# Mutations in a minibinder against a bacterial GCN5 family acetyltransferase

Target acetyltransferase: MSPELPTRLAPLDPGQPDAEALIARSEALMTALYPSESNHFEPADGLRPPNGEFWGLWLGEQLVGCGGVKCHAPAGEPAYGEIKRLFVLDSARGRGVAKQLMAQLEAGLRERGVMLARLETGIHQPEALGLYRRLGYVERPPFGDYALDPLSVFLEKAL

Starting binder: GLEEIFESLTPDEQRLFLLRLEFYRAWKESGDSAEARALEAEVNELAGKVYFAFEEAAENGDLTEEFEIKLRRARGRVLAR

Here is the predicted structure of the unmutated complex.
């Protein structure tokens, strides 16, 4: 495949203006699709070092996608990384942006010795569900502080 | 709450959720067992049929304009919250 624009995948601070703009767009969409009690928006600090990471993907100079991970170490249970704030601009669909972000987040978890990844997404996100299944994620019950919610799907993958 | 959300689902989505509850119960009783994974496979099969029929309806213009706008806005953009 011939390159069209340079692709850059790099750490991104969730508080910088372009990241905030993507996050705000993601929140606006989720608010339009789901009631407030079903949205679980992660604060920026949860996606910063030492216990989190946040990454961006640029096509040329434009930030077109982002995603983060927050590490959890519950007592008496395996440590895991929770994928959060995975969002891709509609204009960048079909370019493997989400797949590349996921690969980076999973690699970061492996480098930390965290061998379990988990996430929550909505039932009205069939493209997301298809992607996660192709990446080897399987469905599981609600984890952590998540309550039972008919609008949610909970997924995990052993890394 | 949970009951209000459940009542807002389509009949197919309600069936899917009820099947998920059976899967969750098996997991709680036996963990990530062969029995739990068999129920998960049933959940995935039903989910695929529900979502495939939904995708075809959207492509054929059989959904309301409002819902199609919401679906188009969400599709391929928000993958995890």
């Amino acid at each position: 495949m011939s390159p069209e624009l340079p692709t850059r995948l790099a750490p991104l601070d969730p508080g910088q203006p372009d990241a905030e703009a993507l996050i705000a767009r993601s929140e606006a969409l989720m608010t339009a699709l789901y009631p407030s009690e079903s949205n679980h928006f992660e604060p920026a600090d949860g996606l910063r070092p030492p216990n989190g990471e946040f990454w961006g993907l640029w096509l040329g100079e434009q930030l077109v996608g982002c995603g983060g991970v927050k590490c959890h170490a519950p007592a008496g249970e395996p440590a895991y990384g929770e994928i959060k704030r995975l969002f891709v601009l509609d204009s960048a669909r079909g370019r493997g942006v989400a797949k590349q972000l996921m690969a980076q987040l999973e690699a970061g978890l492996r480098e930390r010795g965290v061998m379990l990844a988990r996430l929550e997404t909505g039932i009205h996100q069939p493209e997301a569900l298809g992607l996660y299944r192709r990446l080897g994620y399987v469905e599981r019950p609600p984890f952590g502080d998540y309550a039972l919610d008919p609008l949610s799907v909970f997924l995990e993958k052993a890394l | 709450g949970l009951e209000e959300i459940f009542e807002s689902l389509t009949p197919d989505e309600q069936r899917l959720f009820l099947l998920r509850l059976e899967f969750y119960r098996a997991w709680k009783e036996s963990g990530d067992s062969a029995e739990a994974r068999a129920l998960e496979a049933e959940v995935n099969e039903l989910a695929g049929k529900v979502y495939f029929a939904f995708e075809e309806a959207a492509e054929n213009g059989d959904l309301t304009e409002e819902f199609e706008i919401k679906l188009r806005r969400a599709r391929g953009r928000v993958l995890a919250r």

All structures and binding changes described here are computed by a predictive model, not measured.

## p.Ile5Phe and p.Tyr24Arg

In the starting binder, the initial baseline, Ile5 in helix 1 rests on the target's Glu37, Pro150 and Leu151, and Tyr24 in helix 2 on its Arg140, Pro141, Pro142 and Leu148. Replacing both is predicted to impair binding severely. The mutant has no reliable placement on the target. Arginine may suit this largely nonpolar patch poorly, or phenylalanine may be too bulky.

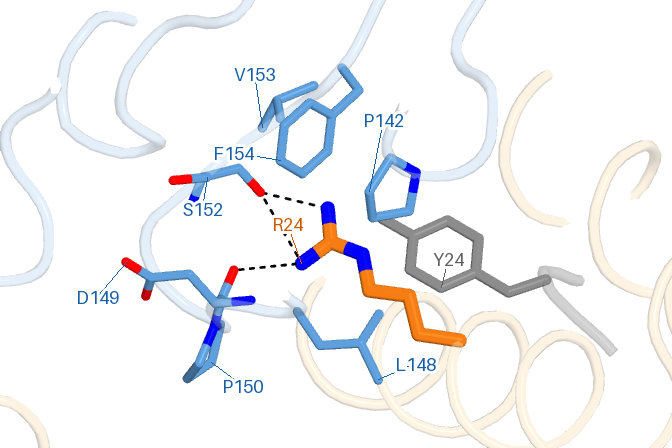
The p.Tyr24Arg site beside Pro142, Leu148 and Pro150, with the old side chain gray, the new one orange and target residues blue. Throughout, dashed lines are the polar contacts of just the one model drawn; a bond that most other predictions lack is treated as absent in the text.

## p.Phe23Tyr and p.Ala74Tyr

The binder's Phe23 lies against target Glu139 and Arg140, while the backbone of its Ala74 hydrogen-bonds to target Gln125. This pair is predicted to diminish binding. Tyr23 bonds to the Glu139 backbone and Tyr74 meets target His124 and Pro126, but binder Glu40 loses Glu139. The new hydroxyl may merely displace an existing partner.

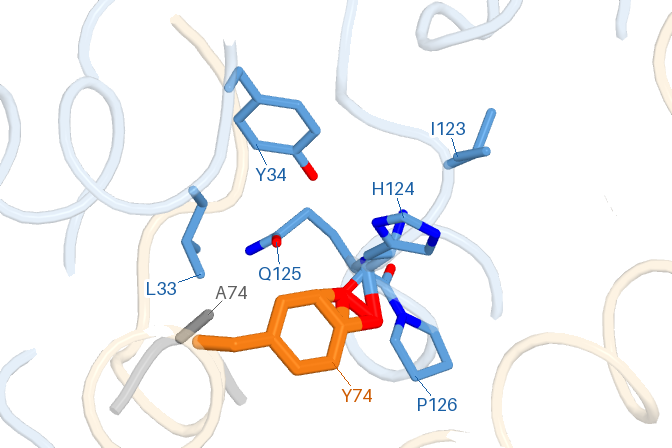
The p.Ala74Tyr site with target His124, Gln125 and Pro126.

## p.Leu9Ile, p.Phe17Met and p.Arg20Tyr

Binder Leu9 grazes target Pro150 and Leu151, Phe17 sits on Pro150, and Arg20 forms a salt bridge with target Glu139. Together the mutations are predicted to diminish binding sharply. No dependable complex emerges. Losing the charge pair is one plausible cause, although none of the three is tested alone.

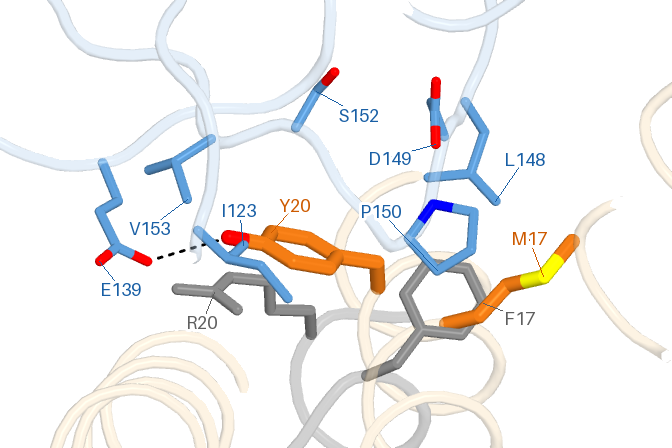
The p.Arg20Tyr and p.Phe17Met sites near target Glu139, Leu148 and Pro150.

## p.Glu40Gln, p.Asn44Gln and p.Leu79Tyr

In binder helix 3, Glu40 hydrogen-bonds to the backbone of target Glu139, which Asn44 only brushes. Leu79, in the binder's strand, contacts target Leu86, Ala98 and Ala128. The mutant is predicted to improve binding and becomes the baseline.

Both glutamines bond to the Glu139 backbone, and Gln44 also lies on target Val138. Tyr79 retains the backbone bonds of leucine and additionally reaches target Val88, Glu127 and Leu131. Removing a negative charge beside Glu139 and filling the pocket around position 79 could both help, but their contributions cannot be separated.

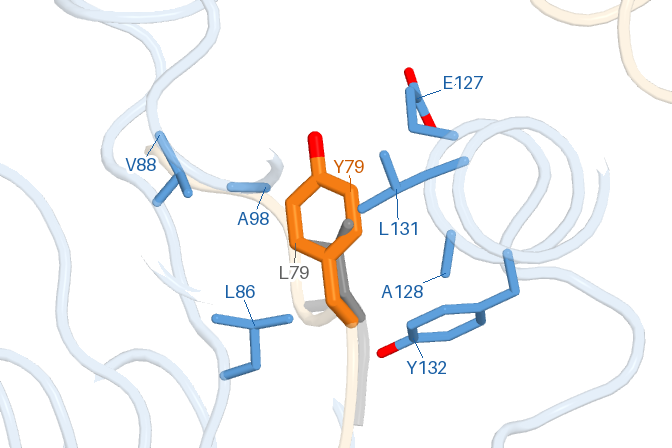
The p.Leu79Tyr site among target Leu86, Val88, Ala98, Ala128 and Leu131.

## p.Gly1Ala, p.Arg75Ala and p.Arg77Lys

Binder Gly1 hardly meets target Glu37, and Arg75 shares a backbone bond with target Asp90 near the like-charged Arg25. Binder Arg77 forms salt bridges with target Asp90 and Glu127. Predicted binding is essentially unchanged, so the baseline stands. Ala1 and Ala75 make only marginal contact. Lys77 keeps the Asp90 bridge and a backbone bond to target Val88, suggesting that the second bridge is dispensable.

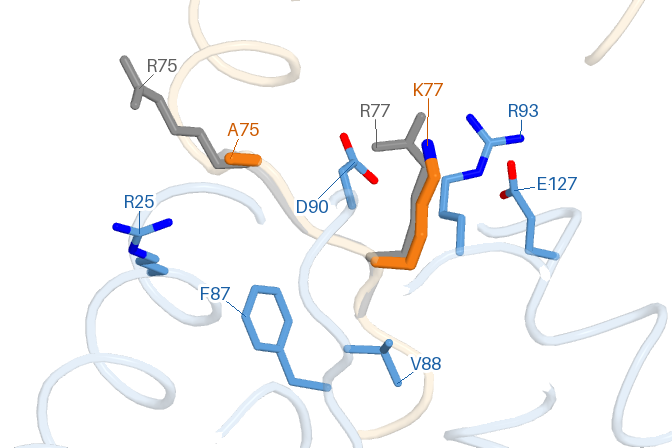
The p.Arg77Lys and p.Arg75Ala sites near target Arg25, Asp90 and Glu127.

## p.Phe54Val and p.Leu71Trp

The binder's Phe54 covers target His124 and Pro126, and its Leu71, in helix 4, touches target Leu29. Exchanging both makes little difference to predicted binding. Val54 has no lasting contact, while Trp71 now lies on Pro126, so one ring may be standing in for the other.

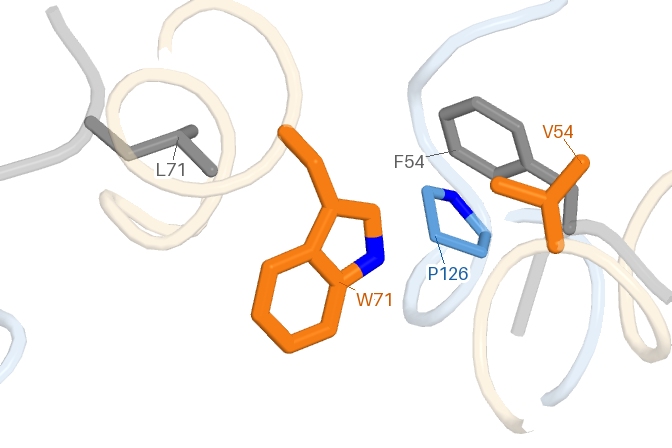
The p.Leu71Trp and p.Phe54Val sites near target Pro126, with the old binder superposed on the new pose.

## p.Phe17Gln, p.Gln44Arg and p.Gly48Ala

Binder Phe17 contacts target Leu148 and Pro150, Gln44 engages target Val138 and Glu139, and Gly48 skims target Arg133. The mutant is predicted to bind about as well as the baseline. Gln17 keeps Pro150, Ala48 stays peripheral, and Arg44 turns to Arg133, making a backbone bond despite the like charge. Neither the ring at 17 nor the amide at 44 appears essential.

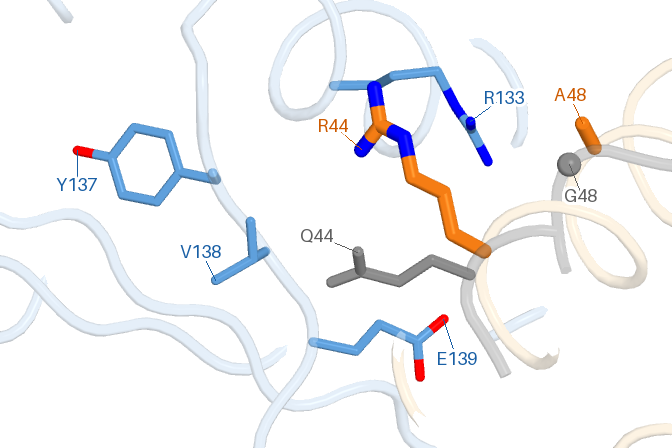
The p.Gln44Arg and p.Gly48Ala sites beside target Arg133, Val138 and Glu139.

## p.Tyr79Met

Binder Tyr79 occupies the pocket lined by target Leu86, Val88, Ala98, Glu127, Ala128 and Leu131. Methionine leaves predicted binding about level, and tyrosine is retained. Met79 gives up Val88 and Glu127 but keeps the other contacts and the backbone bonds, which apparently suffices in this background.

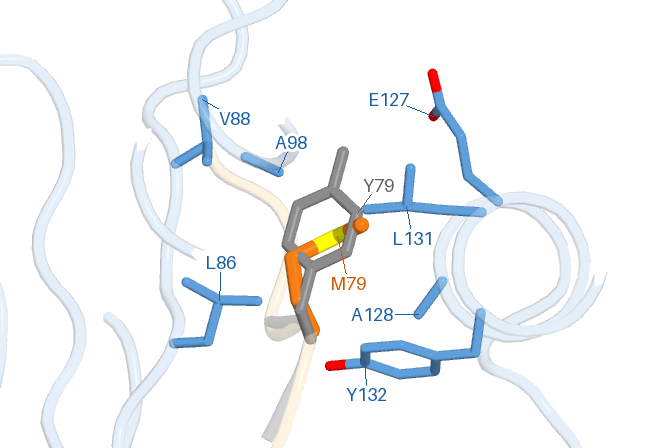
The p.Tyr79Met site with target Leu86, Val88, Glu127 and Leu131.

## p.Tyr51Met and p.Ala80Leu

Tyr51, in binder helix 3, leans on target Leu129. Binder Ala80 touches target Ile83 and Lys84 and pairs with the backbone of Arg85 and Leu86. No appreciable change in binding is predicted. Met51 adds target Pro126, and Leu80 reaches target Leu119 and Tyr132 but loses the Arg85 bond. The gains and the loss may cancel.

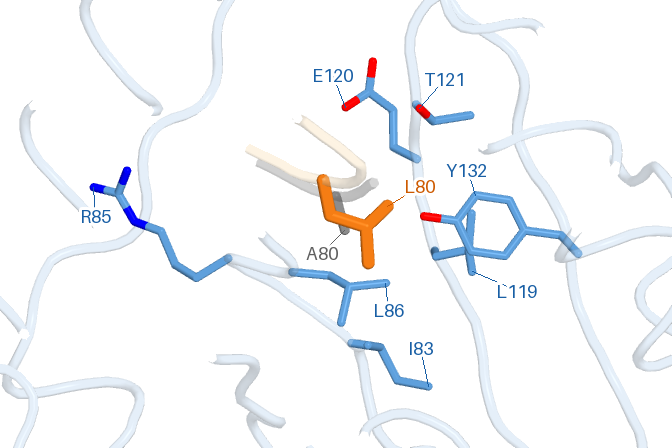
The p.Ala80Leu site among target Ile83, Leu86, Leu119 and Tyr132.

## p.Arg77His

The binder's Arg77 bridges target Asp90 and Glu127 while lying close to the positive target Arg93. With histidine, predicted binding holds steady. His77 hydrogen-bonds to Asp90 and preserves the backbone bond to target Val88, so strand pairing probably matters more here than the salt bridges.

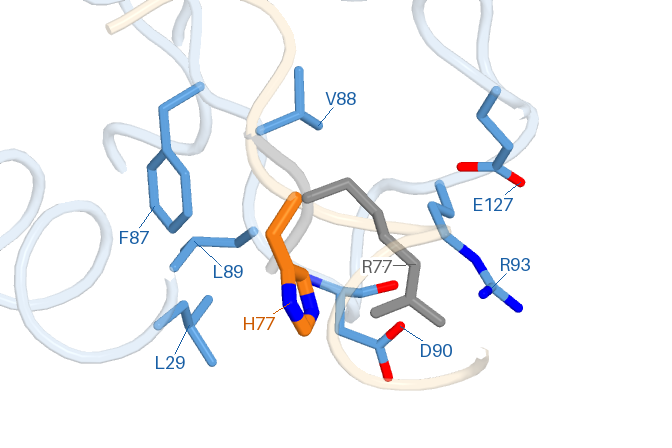
The p.Arg77His site near target Val88, Asp90, Arg93 and Glu127.

## p.Phe67Met, p.Arg75Lys and p.Arg77Ile

Binder Phe67 rests on target Leu33, Arg75 bonds to the backbone of target Asp90, and Arg77 pairs with target Asp90 and Glu127. The combination is predicted to be roughly neutral. Met67 and Lys75 make little contact. Ile77 cannot form salt bridges, yet keeps the backbone bond to target Val88, again suggesting that charge is optional here.

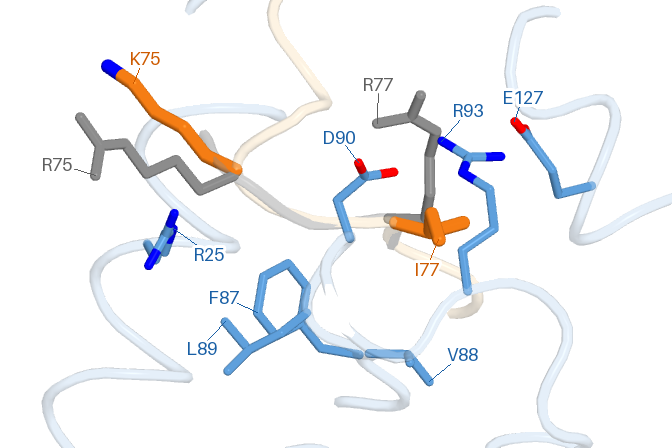
The p.Arg77Ile and p.Arg75Lys sites near target Arg25, Val88, Asp90 and Arg93.

## p.Tyr24Phe and p.Ala80Val

Binder Tyr24 lies over target Pro141, Pro142 and Leu148, and Ala80 beside target Ile83 and Lys84. Binding is predicted to stay much the same, and the baseline is kept. Phe24 makes the same contacts, implying that the hydroxyl is unnecessary. Like leucine, Val80 reaches target Leu119 and Tyr132 while losing the backbone bond to Arg85.

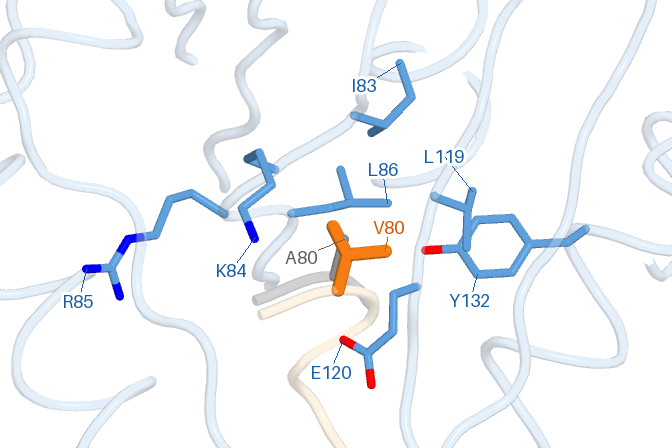
The p.Ala80Val site among target Ile83, Arg85, Leu119 and Tyr132.

## p.Thr64Ser and p.Glu66Asp

Neither binder Thr64, in a loop, nor Glu66, in helix 4, touches the target consistently. Shortening or trimming these side chains is predicted to boost binding, and the mutant becomes the baseline. Ser64 and Asp66 also lack stable target contacts, so the interface offers no explanation. An effect on the start of helix 4 is conceivable.

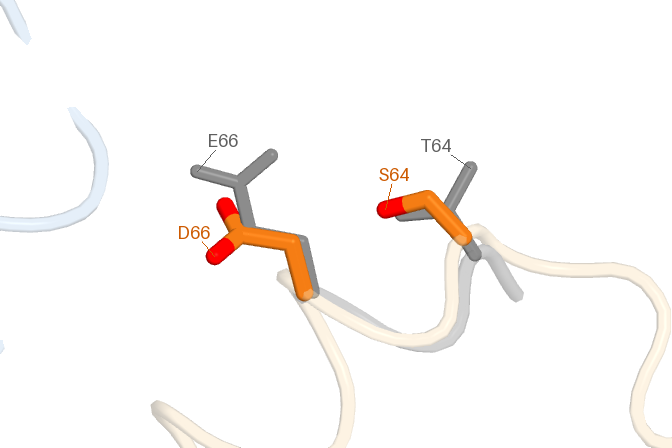
The p.Thr64Ser and p.Glu66Asp sites, with no target residue close enough to draw.

## p.Arg75Val, p.Arg77Trp and p.Arg81Glu

Binder Arg75 and Arg77 both engage target Asp90. The terminal Arg81 forms a salt bridge with target Glu120, hydrogen-bonds to Ser38 and Asn39, and lies against Met30, Tyr34 and Phe41. Replacing all three arginines is predicted to impair binding.

Val75 moves to target Arg25, Trp77 keeps the backbone bond to target Val88, and Glu81 bonds to target His40, Glu42 and Arg85 but loses Glu120. Since positions 75 and 77 tolerate earlier mutations, charge reversal at 81 is the likeliest cause, though it is not isolated.

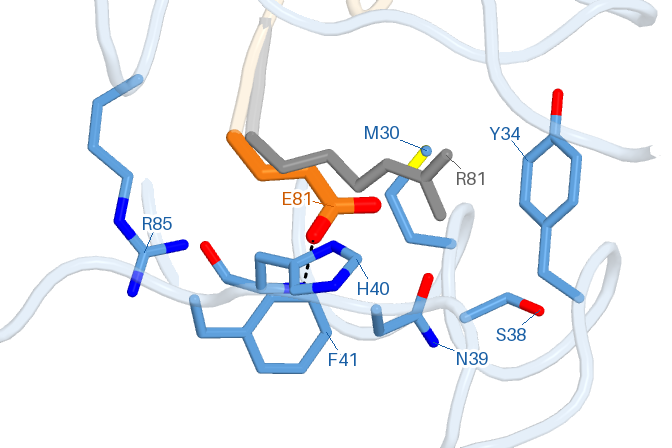
The p.Arg81Glu site among target Met30, Asn39, His40, Phe41 and Arg85.

## p.Phe67Leu, p.Arg77Asp and p.Arg81Ile

In the baseline, Phe67 touches target Leu33, Arg77 pairs with the backbone of target Val88, and Arg81 bridges to target Glu120. This mutant is predicted to diminish binding. Leu67 leaves Leu33, and Asp77 abandons Val88 for a salt bridge with target Arg25. Ile81 retains target Met30 but cannot reproduce arginine's polar side-chain contacts. Both altered strand pairing and the lost Glu120 bridge may contribute.

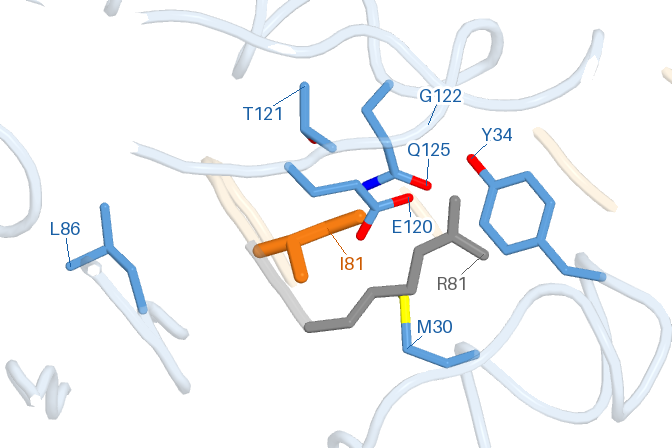
The p.Arg81Ile site near target Met30, Glu120 and Thr121, with the old binder superposed on the new pose.

## p.Tyr79Met with Ser64 and Asp66 present

Binder Tyr79 still spans the target pocket from Leu86 and Val88 to Glu127 and Leu131. Against this baseline, methionine is predicted to impair binding. Met79 again forfeits Val88 and Glu127, and neighboring binder residues Gly76, Ala80 and Arg81 each lose a contact. The same mutation is neutral in the earlier background, so any advantage of the larger ring appears to depend on context.

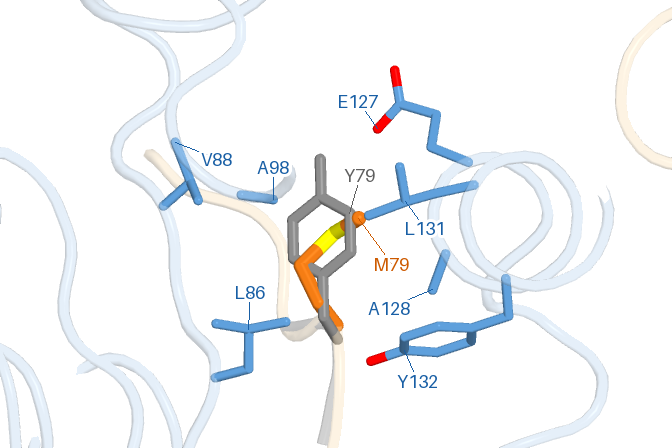
The p.Tyr79Met site with target Val88, Ala98, Glu127 and Ala128.

## p.Leu9Lys and p.Gln40Val

Binder Leu9 lightly touches target Ile123, Pro150 and Leu151, and Gln40 hydrogen-bonds to the backbone of target Glu139. The pair is predicted to diminish binding greatly. Val40 touches Glu139 without the hydrogen bond. Lys9 bonds to target His124, while binder Glu13 loses both His124 and Ile123. A charge at this mostly nonpolar site may disturb the arrangement, and the missing bond at 40 may add to the cost.

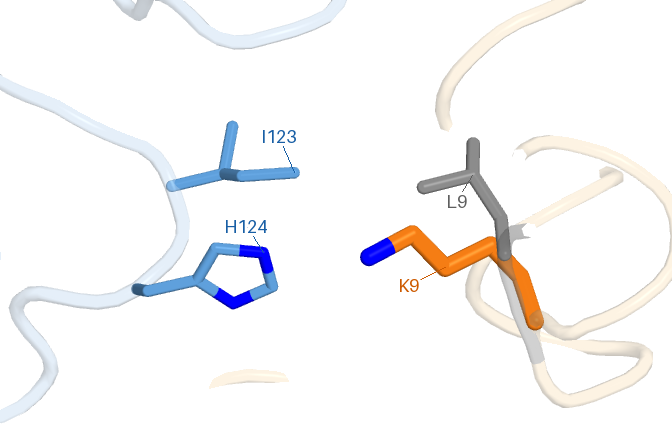
The p.Leu9Lys site beside target Ile123 and His124, with the old binder superposed on the new pose.

## p.Tyr51Leu

The binder's Tyr51 lies against target Leu129. Leucine alone is predicted to improve binding, and the mutant becomes the baseline. Leu51 contacts both Leu129 and target Pro126, which binder Glu55 no longer touches. Methionine reaches the same two residues without a gain, albeit alongside p.Ala80Leu, so leucine's compact, branched shape may matter more than the added contact itself.

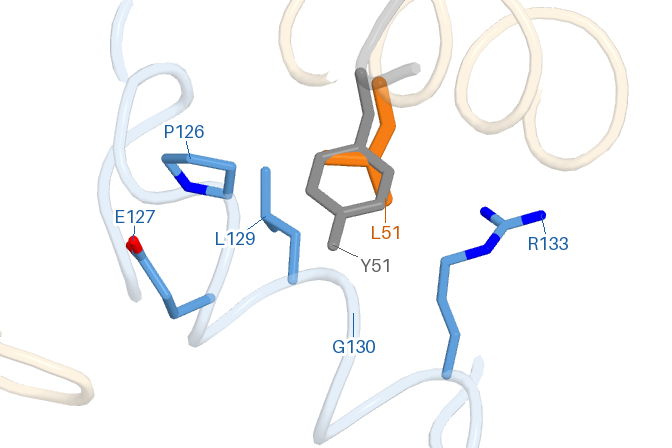
The p.Tyr51Leu site beside target Pro126, Leu129 and Arg133.

## The best design and what the target favors

The best design carries p.Glu40Gln, p.Asn44Gln, p.Tyr51Leu, p.Thr64Ser, p.Glu66Asp and p.Leu79Tyr. It is predicted to bind far better than the starting binder, with a confidently modelled interface.

Final binder: GLEEIFESLTPDEQRLFLLRLEFYRAWKESGDSAEARALQAEVQELAGKVLFAFEEAAENGDLSEDFEIKLRRARGRVYAR

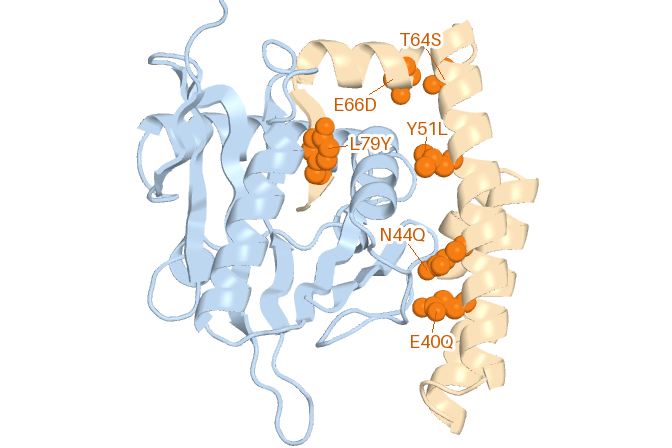
The whole final complex, with the target pale blue, the binder pale orange and side chains that differ from the start as orange spheres.

The predictions favor a binder whose terminal strand pairs with the target backbone from Arg85 to Val88. Along that strand, binder Val78 covers target Leu29, Met30 and Phe87, and position 79 suits a large, mostly nonpolar side chain, with tyrosine in the best design. Position 81 appears to want arginine, to reach target Glu120 and Asn39. Alanine suffices at 80, and position 77 accepts varied side chains provided its backbone pairing survives.

On the binder's helices, the predictions favor leucine at 51 against target Pro126 and Leu129, and an aromatic ring at 24 over target Pro141, Pro142 and Leu148. Target Glu139 is well served by binder Arg20 opposite its charge and by glutamines at 40 and 44 bonding to its backbone, although 44 is more flexible. Ser64 and Asp66 are favored together despite lying outside the interface.

The changes to avoid are those found in mutants with weaker predicted binding: replacing binder Arg81, Arg20 or Leu9, putting a charge at 24 or more bulk at 5, pairing tyrosines at 23 and 74, and losing the hydrogen bond from position 40. Each occurs together with other mutations, so the individual blame remains an inference.